Mutating a minibinder against a phage tail tube protein

The target is a phage tail tube protein from Sutterella.

Target sequence: MDKLAGTCYVKVDGEMLLLQGSLALPLGTASRETIIANGKPVGYSETEVAPYISGTFVVNADFPLETLVNGTAMTVTAECANGLNYTLSDAYLAGDPPEWSPQDNSTVTLRFEGKKGAFA

Starting binder sequence: ESKEEFLKRIQRELAEAIQVALERTVSFRKQIKELRRRVEAGEVSEDELEALKREFEEFKRGALKSIAAAMKYAKELYDQ

Co-folded model of the target and the binder:
């Protein structure tokens, strides 16, 4: 069922992000239950978690900073070698502050949240 | 410091600047969303929301300009 995550590619408005590390998608049982159920309602499990894509990405001189800073309705696509393709519509940067390791100094952790997510 | 060490330091500084800019962007968006809700509820004036929006725009202009210049510089150093 699960495939190697290291063979996925992510694009933001057509600009490629170089994935280095794990990629998390909101595929319930197949995405390892990465949907966050914070502030659980009493007895309700229907609360929709915002669709998301998150991962660790290489920062280089071609990093699409302007797109990420200005984007409030971005299209983010994760394309994986196992056949999974996930498109996040009307997306923006969200979540916790990006993580950075001084010793690995060329990556940043990003989380995109959007209004619609769809597998293709 | 050697040329290779210099280039690594430049890349590290660039990555850190990018991380800070992204963190600030997320923070501004959260603040604006929350303040907009309060304006709609009549709890704060629209002037406060406009001031925060202006602050975000000033941040974007400054950060993007300086970081884009740094990215271009780093790319030129590698291409020689």
């Amino acid at each position: 069922m699960d495939k190697l995550a290291g063979t996925c590619y992510v694009k933001v408005d057509g600009e490629m992000l170089l994935l280095q590390g794990s990629l998390a998608l909101p595929l319930g049982t197949a995405s390892r239950e990465t949907i966050i159920a914070n502030g659980k309602p009493v007895g309700y499990s229907e609360t929709e978690v915002a669709p998301y894509i998150s991962g660790t990405f290489v920062v280089n001189a071609d990093f699409p900073l302007e797109t990420l800073v200005n984007g409030t309705a971005m299209t983010v696509t994760a394309e994986c070698a196992n056949g999974l393709n996930y498109t996040l519509s009307d997306a923006y940067l969200a979540g916790d502050p990006p993580e950075w390791s001084p010793q690995d100094n060329s990556t940043v952790t990003l989380r995109f949240e959007g209004k619609k997510g769809a597998f293709a | 410091e050697s040329k290779e060490e210099f280039l690594k330091r430049i890349q590290r500084e660039l990555a850190e600047a990018i991380q800070v800019a992204l963190e600030r962007t997320v923070s501004f968006r959260k603040q604006i969303k929350e303040l907009r809700r309060r304006v709609e509820a009549g709890e704060v004036s629209e002037d406060e929301l406009e001031a925060l929006k202006r602050e975000f725009e000033e941040f974007k202009r400054g950060a993007l300009k300086s970081i884009a210049a740094a990215m271009k510089y780093a790319k030129e150093l590698y291409d020689q």

All structures and outcomes here come from comparing computed models of the interface, not from measurement.

The first mutant, L22E/L64F, is a far poorer predicted binder than the starting design. L22, on the binder's first helix, originally nestles against target F63, L65 and L68, while L64, on the second, meets target L65, E66 and V69. The mutant cannot be placed reliably on the target. Burying a charge among hydrophobic side chains is a likely cost, though the phenylalanine may contribute.

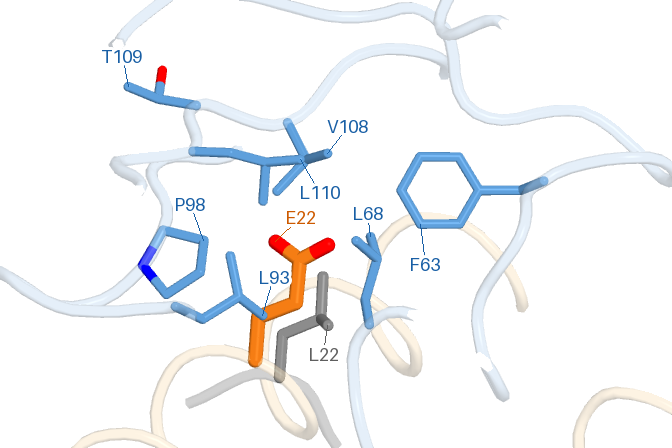
L22E overlaid on the earlier pose near target F63, L68 and V108, with the old side chain gray, the new one orange and target residues blue. Here and below, any dashes link polar atoms that lie close in one sampled model; the discussion ignores those that don't recur across predictions.

M71L, on the second helix, also gives a poorer predicted binder. The methionine rests against target A61 and F63, and with leucine the binding arrangement becomes uncertain. A shorter, branched side chain may not reach this loop as well.

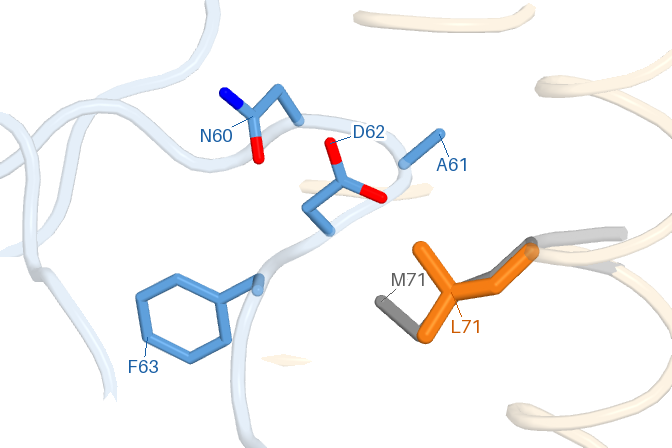
M71L beside target A61, D62 and F63.

With R29S/L64K, the design is a much poorer predicted binder and has no dependable pose. Serine is probably too short for the hydrogen bonds that binder R29 makes to the backbone of target V69 and G71, and lysine brings a charge to the largely hydrophobic site of binder L64. Either could be responsible.

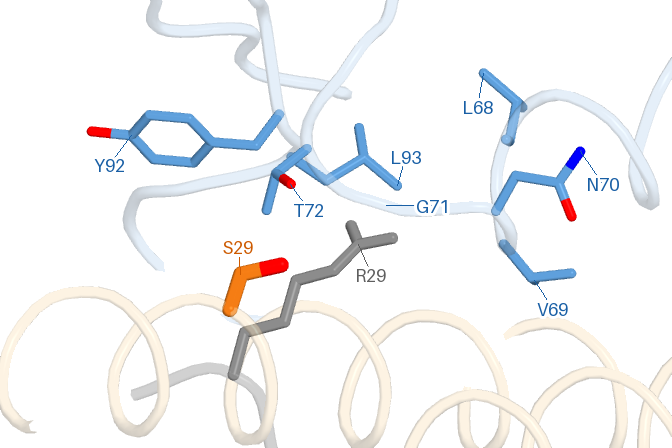
R29S near target V69, G71 and Y92.

E23F/I67H is about as good a predicted binder as the start, which is retained. Binder position 23 still touches target P97, and position 67 still touches target L65. Elsewhere, binder M71 loses target F63, and binder K75 loses target A61 and D62. Gains and losses might cancel, but the contacts do not show how.

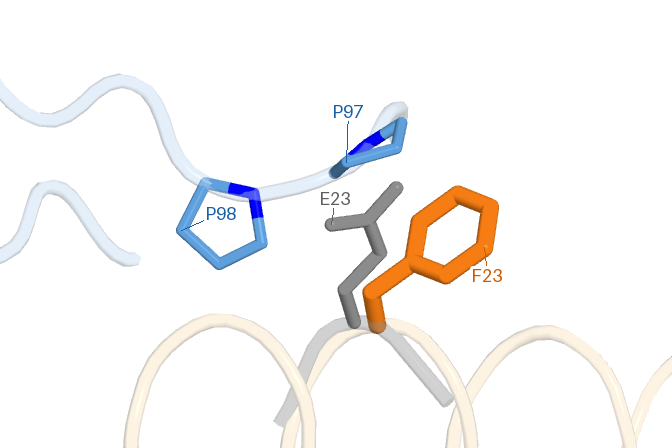
E23F next to target P97 and P98.

M71Q makes a better predicted binder and becomes the best design so far. Where methionine offered only packing, glutamine keeps the contact with target A61 and hydrogen-bonds to the backbone of A61 and F63. Binder A21 also gains contact with target L65. Loops often leave backbone groups unpaired, and an amide, which both donates and accepts hydrogen bonds, seems well matched to these.

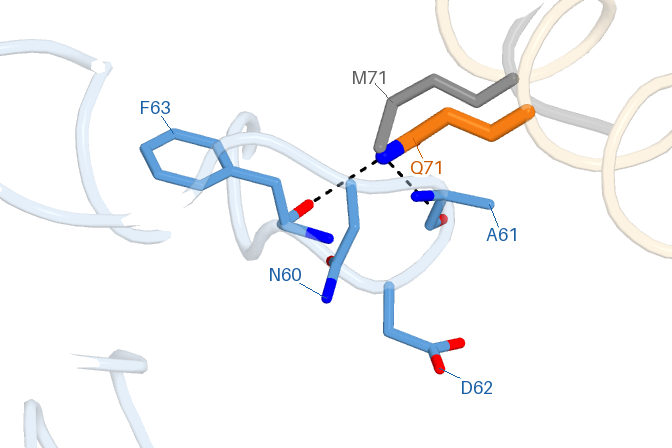
M71Q at the target loop from N60 to F63.

Adding E23F/Q71E yields a poorer predicted binder than M71Q alone. Binder F23 keeps target P97 but not P98, which E23 reaches in the M71Q design. Binder E71 still touches target A61, but the backbone hydrogen bonds vanish. Glutamate lacks the amide's donor and may be repelled by target D62, making it the likelier cause, although the pair does not isolate it.

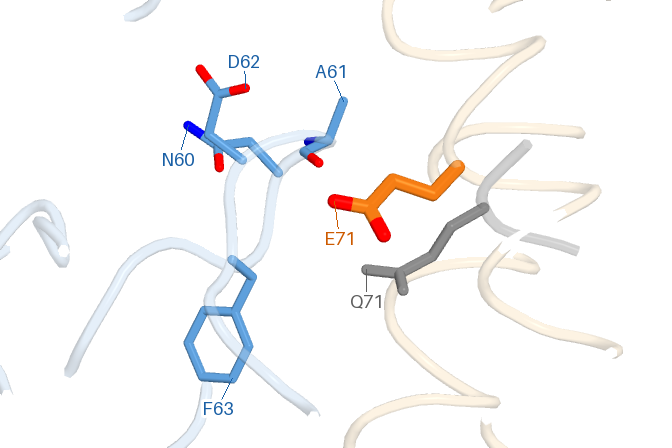
Q71E beside target A61, D62 and F63.

L22F/K60E is a far poorer predicted binder than the best design so far, and no convincing complex emerges. Beforehand, binder L22 fits among target F63, L65, L68 and V108, while K60, on the second helix, lies against target V69 and hydrogen-bonds to N70. The ring may crowd the leucine's site, the charge reversal may disrupt the lysine's, or both.

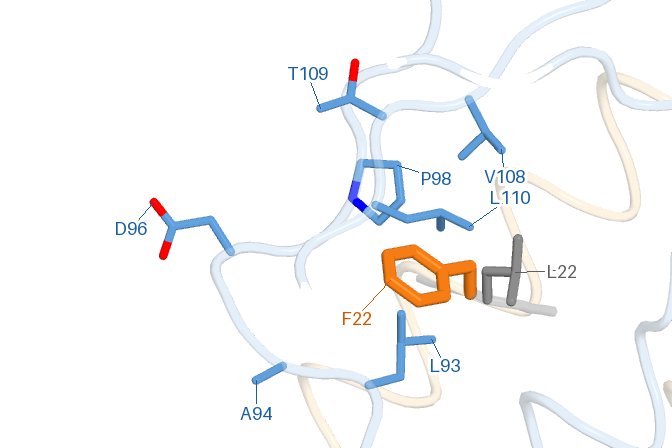
L22F superimposed on the earlier pose, near target L93, P98 and V108.

Trimming the first helix with V26A produces a poorer predicted binder. The valine touches L93 on a target strand, whereas the mutant's placement is uncertain. Alanine probably leaves too little hydrophobic bulk there.

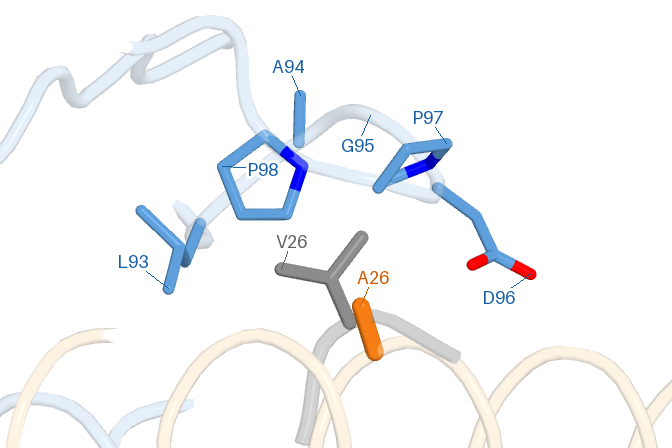
V26A near the target stretch from L93 to P98.

R12E leaves predicted binding essentially unchanged and is not kept. This first-helix arginine has no consistent partner in the best design so far, and glutamate only grazes target N105. A hydrogen bond from binder Q11 to the backbone of target V59 disappears without evident cost.

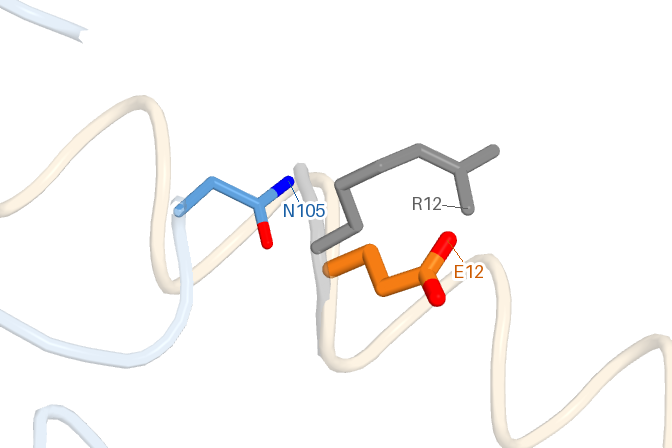
R12E beside target N105.

The K75I mutant is a poorer predicted binder. On the second helix, lysine lies against target A61 and D62 and forms a salt bridge with D62, while isoleucine finds no lasting contact. This acidic loop appears to reward a long, positively charged side chain.

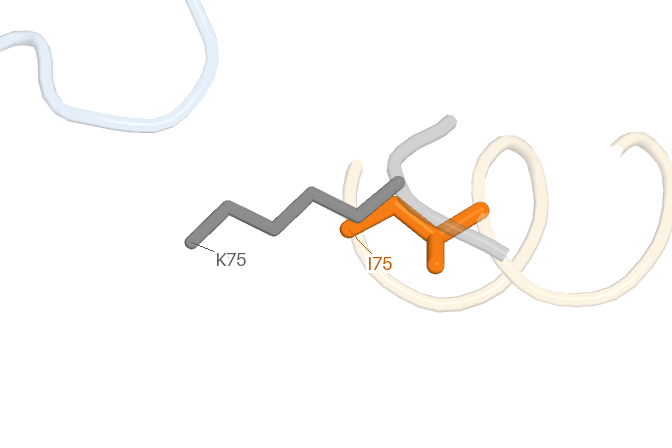
K75I with the old binder overlaid on the new pose and no target residue near enough to draw.

E23N/R29N is a better predicted binder, and both mutations join M71Q in the best design so far. Binder N23 keeps target P97 but loses P98. Binder N29 trades arginine's hydrogen bonds to the backbone of target V69 and G71 for one to the backbone of L93, plus packing against Y92. Binder K60 loses its hydrogen bond to target N70. A short amide may suit the target's strand, but the credit belongs to the pair.

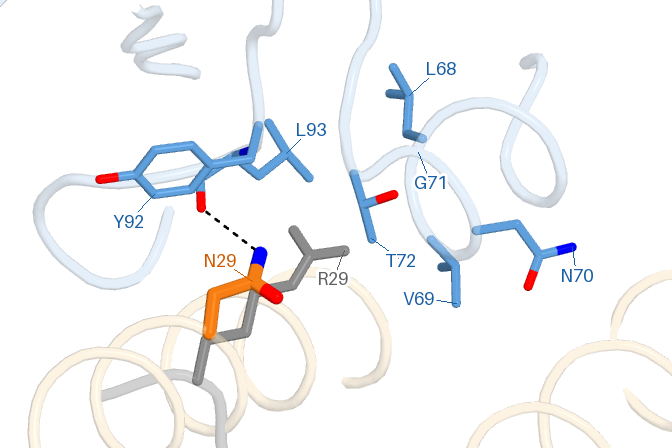
R29N among target V69, G71, Y92 and L93.

L64K, now tried by itself, gives a poorer predicted binder. The leucine covers target L65, E66 and V69, whereas lysine engages only E66, forming a salt bridge. That ion pair apparently cannot repay the lost hydrophobic packing on the target's helix.

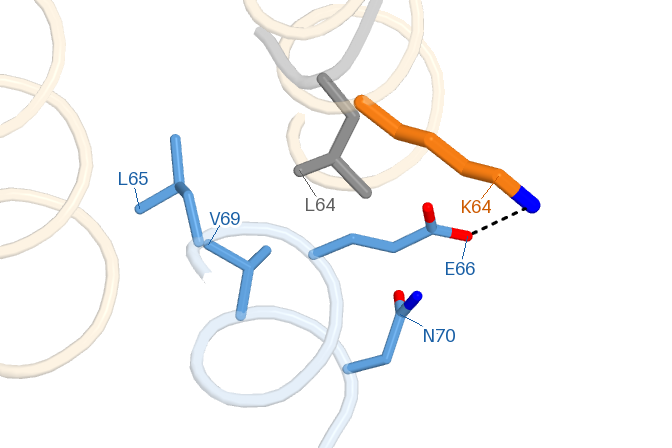
L64K facing target L65, E66 and V69.

E16D/L22G makes a far poorer predicted binder, with no trustworthy placement. Before the change, binder E16 leans on target W100, and binder L22 contacts target F63, L65, L68, V108 and L110. Glycine removes that side chain and tends to destabilize helices, which could explain the drop, though the shorter aspartate may add to it.

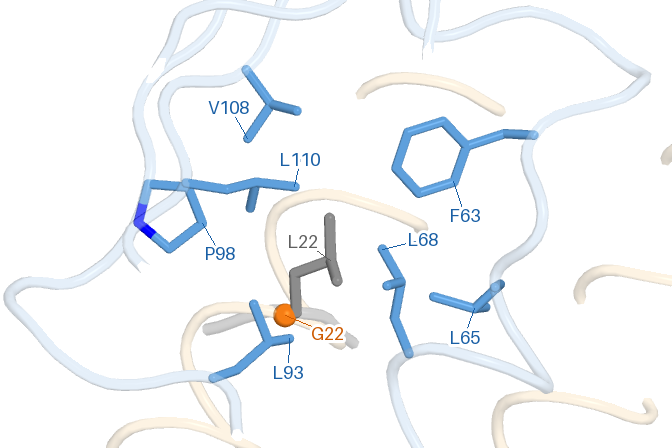
L22G laid over the earlier pose, with target F63, L65, L68, V108 and L110.

K33R is neither a better nor a poorer predicted binder, so lysine stays. Either residue hydrogen-bonds from the first helix to target Y92. Arginine also presses against that tyrosine, while binder Q19 loses contact with target W100. The two positive side chains seem interchangeable here.

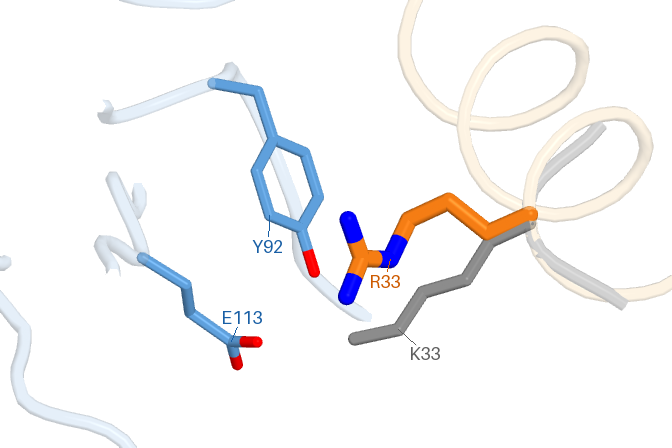
K33R near target Y92 and E113.

The same exchange on the second helix, K60R, results in a poorer predicted binder. Arginine preserves lysine's contact with target V69 and adds packing and a hydrogen bond with N70, so the contacts do not explain the decline.

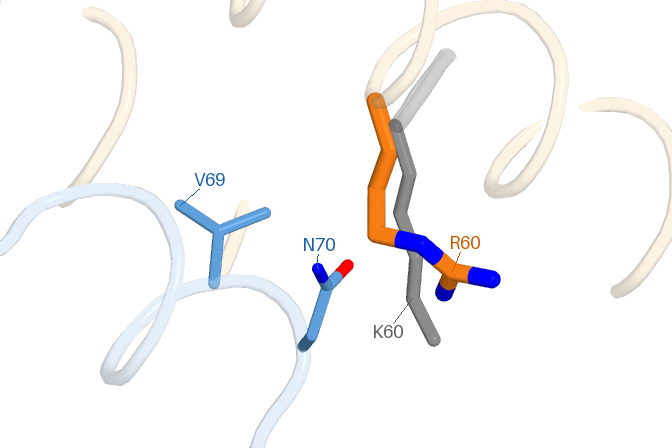
K60R beside target V69 and N70.

With A68L, the design is a better predicted binder, and the mutation is carried forward. The second-helix alanine has no regular contact with the target, but leucine reaches target L65 and E66, plausibly extending the hydrophobic interface. Elsewhere, binder K33 gains a salt bridge to target E113, binder F56 meets target V69, and binder K60 regains its hydrogen bond to target N70, while binder L64 lets go of target E66.

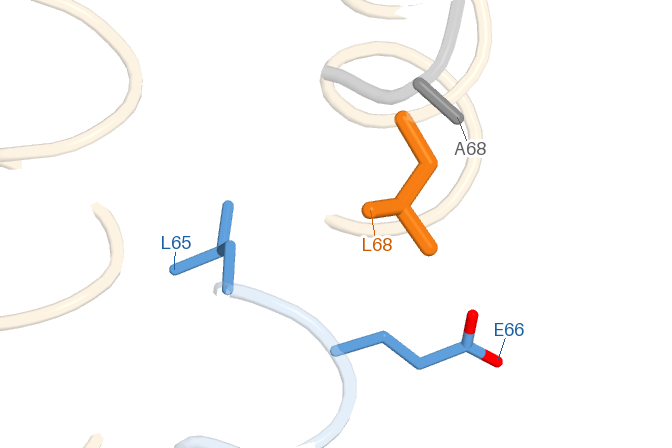
A68L next to target L65 and E66.

R12E/L64F is a poorer predicted binder than the best design so far. A backbone hydrogen bond now links binder R12 and target N105, which glutamate merely brushes. Binder F64 retains leucine's contacts with target L65 and V69 and adds E66. R12E was neutral earlier, hinting that the ring fits badly, but the lost hydrogen bond could also matter.

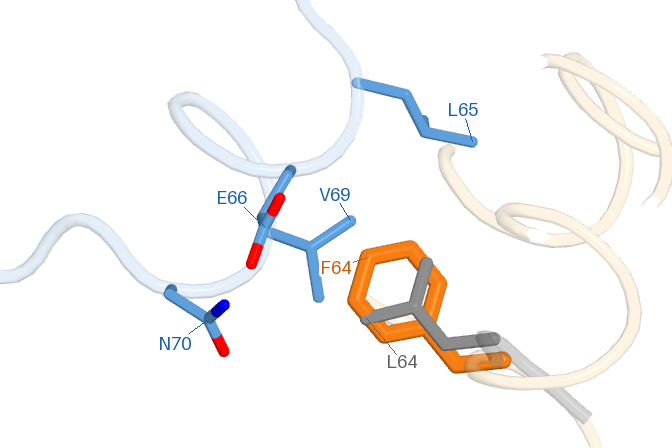
L64F facing target L65, E66, V69 and N70.

The best design overall carries E23N/R29N/A68L/M71Q. It is a far better predicted binder than the start, and its interface is modelled with confidence.

Final binder sequence: ESKEEFLKRIQRELAEAIQVALNRTVSFNKQIKELRRRVEAGEVSEDELEALKREFEEFKRGALKSILAAQKYAKELYDQ

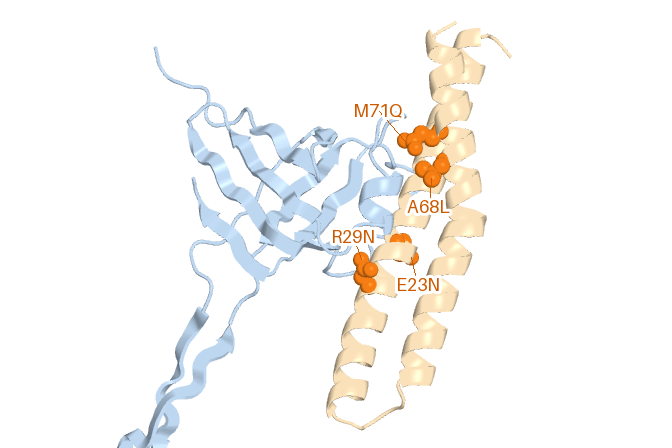
The final complex, with the target pale blue, the binder pale orange and the E23N/R29N/A68L/M71Q side chains as orange spheres.

For this target, the predictions favor an aliphatic core over its F63, L65, L68, V69 and V108, supplied by binder I18, L22, L64 and L68, with binder V26 covering target L93. They argue against alanine at binder position 26 and lysine at 64. Every replacement of binder L22, whether charged, aromatic or tiny, accompanies a large predicted loss, and phenylalanine at 64 also appears only in poorer mutants, though all of these come with a second mutation.

Around that core, the predictions favor amides that pair with the target's backbone: glutamine at binder position 71 for target A61 and F63, and asparagines at 23 and 29, supported only as a pair, which in the final model bond to target P98 and L93. They also favor keeping binder K75 opposite target D62 and lysine rather than arginine at binder position 60, while either serves at 33. Branched hydrophobic side chains are expected to serve best in the core, and are best avoided at binder positions 71 and 75, where the target's loop offers polar partners.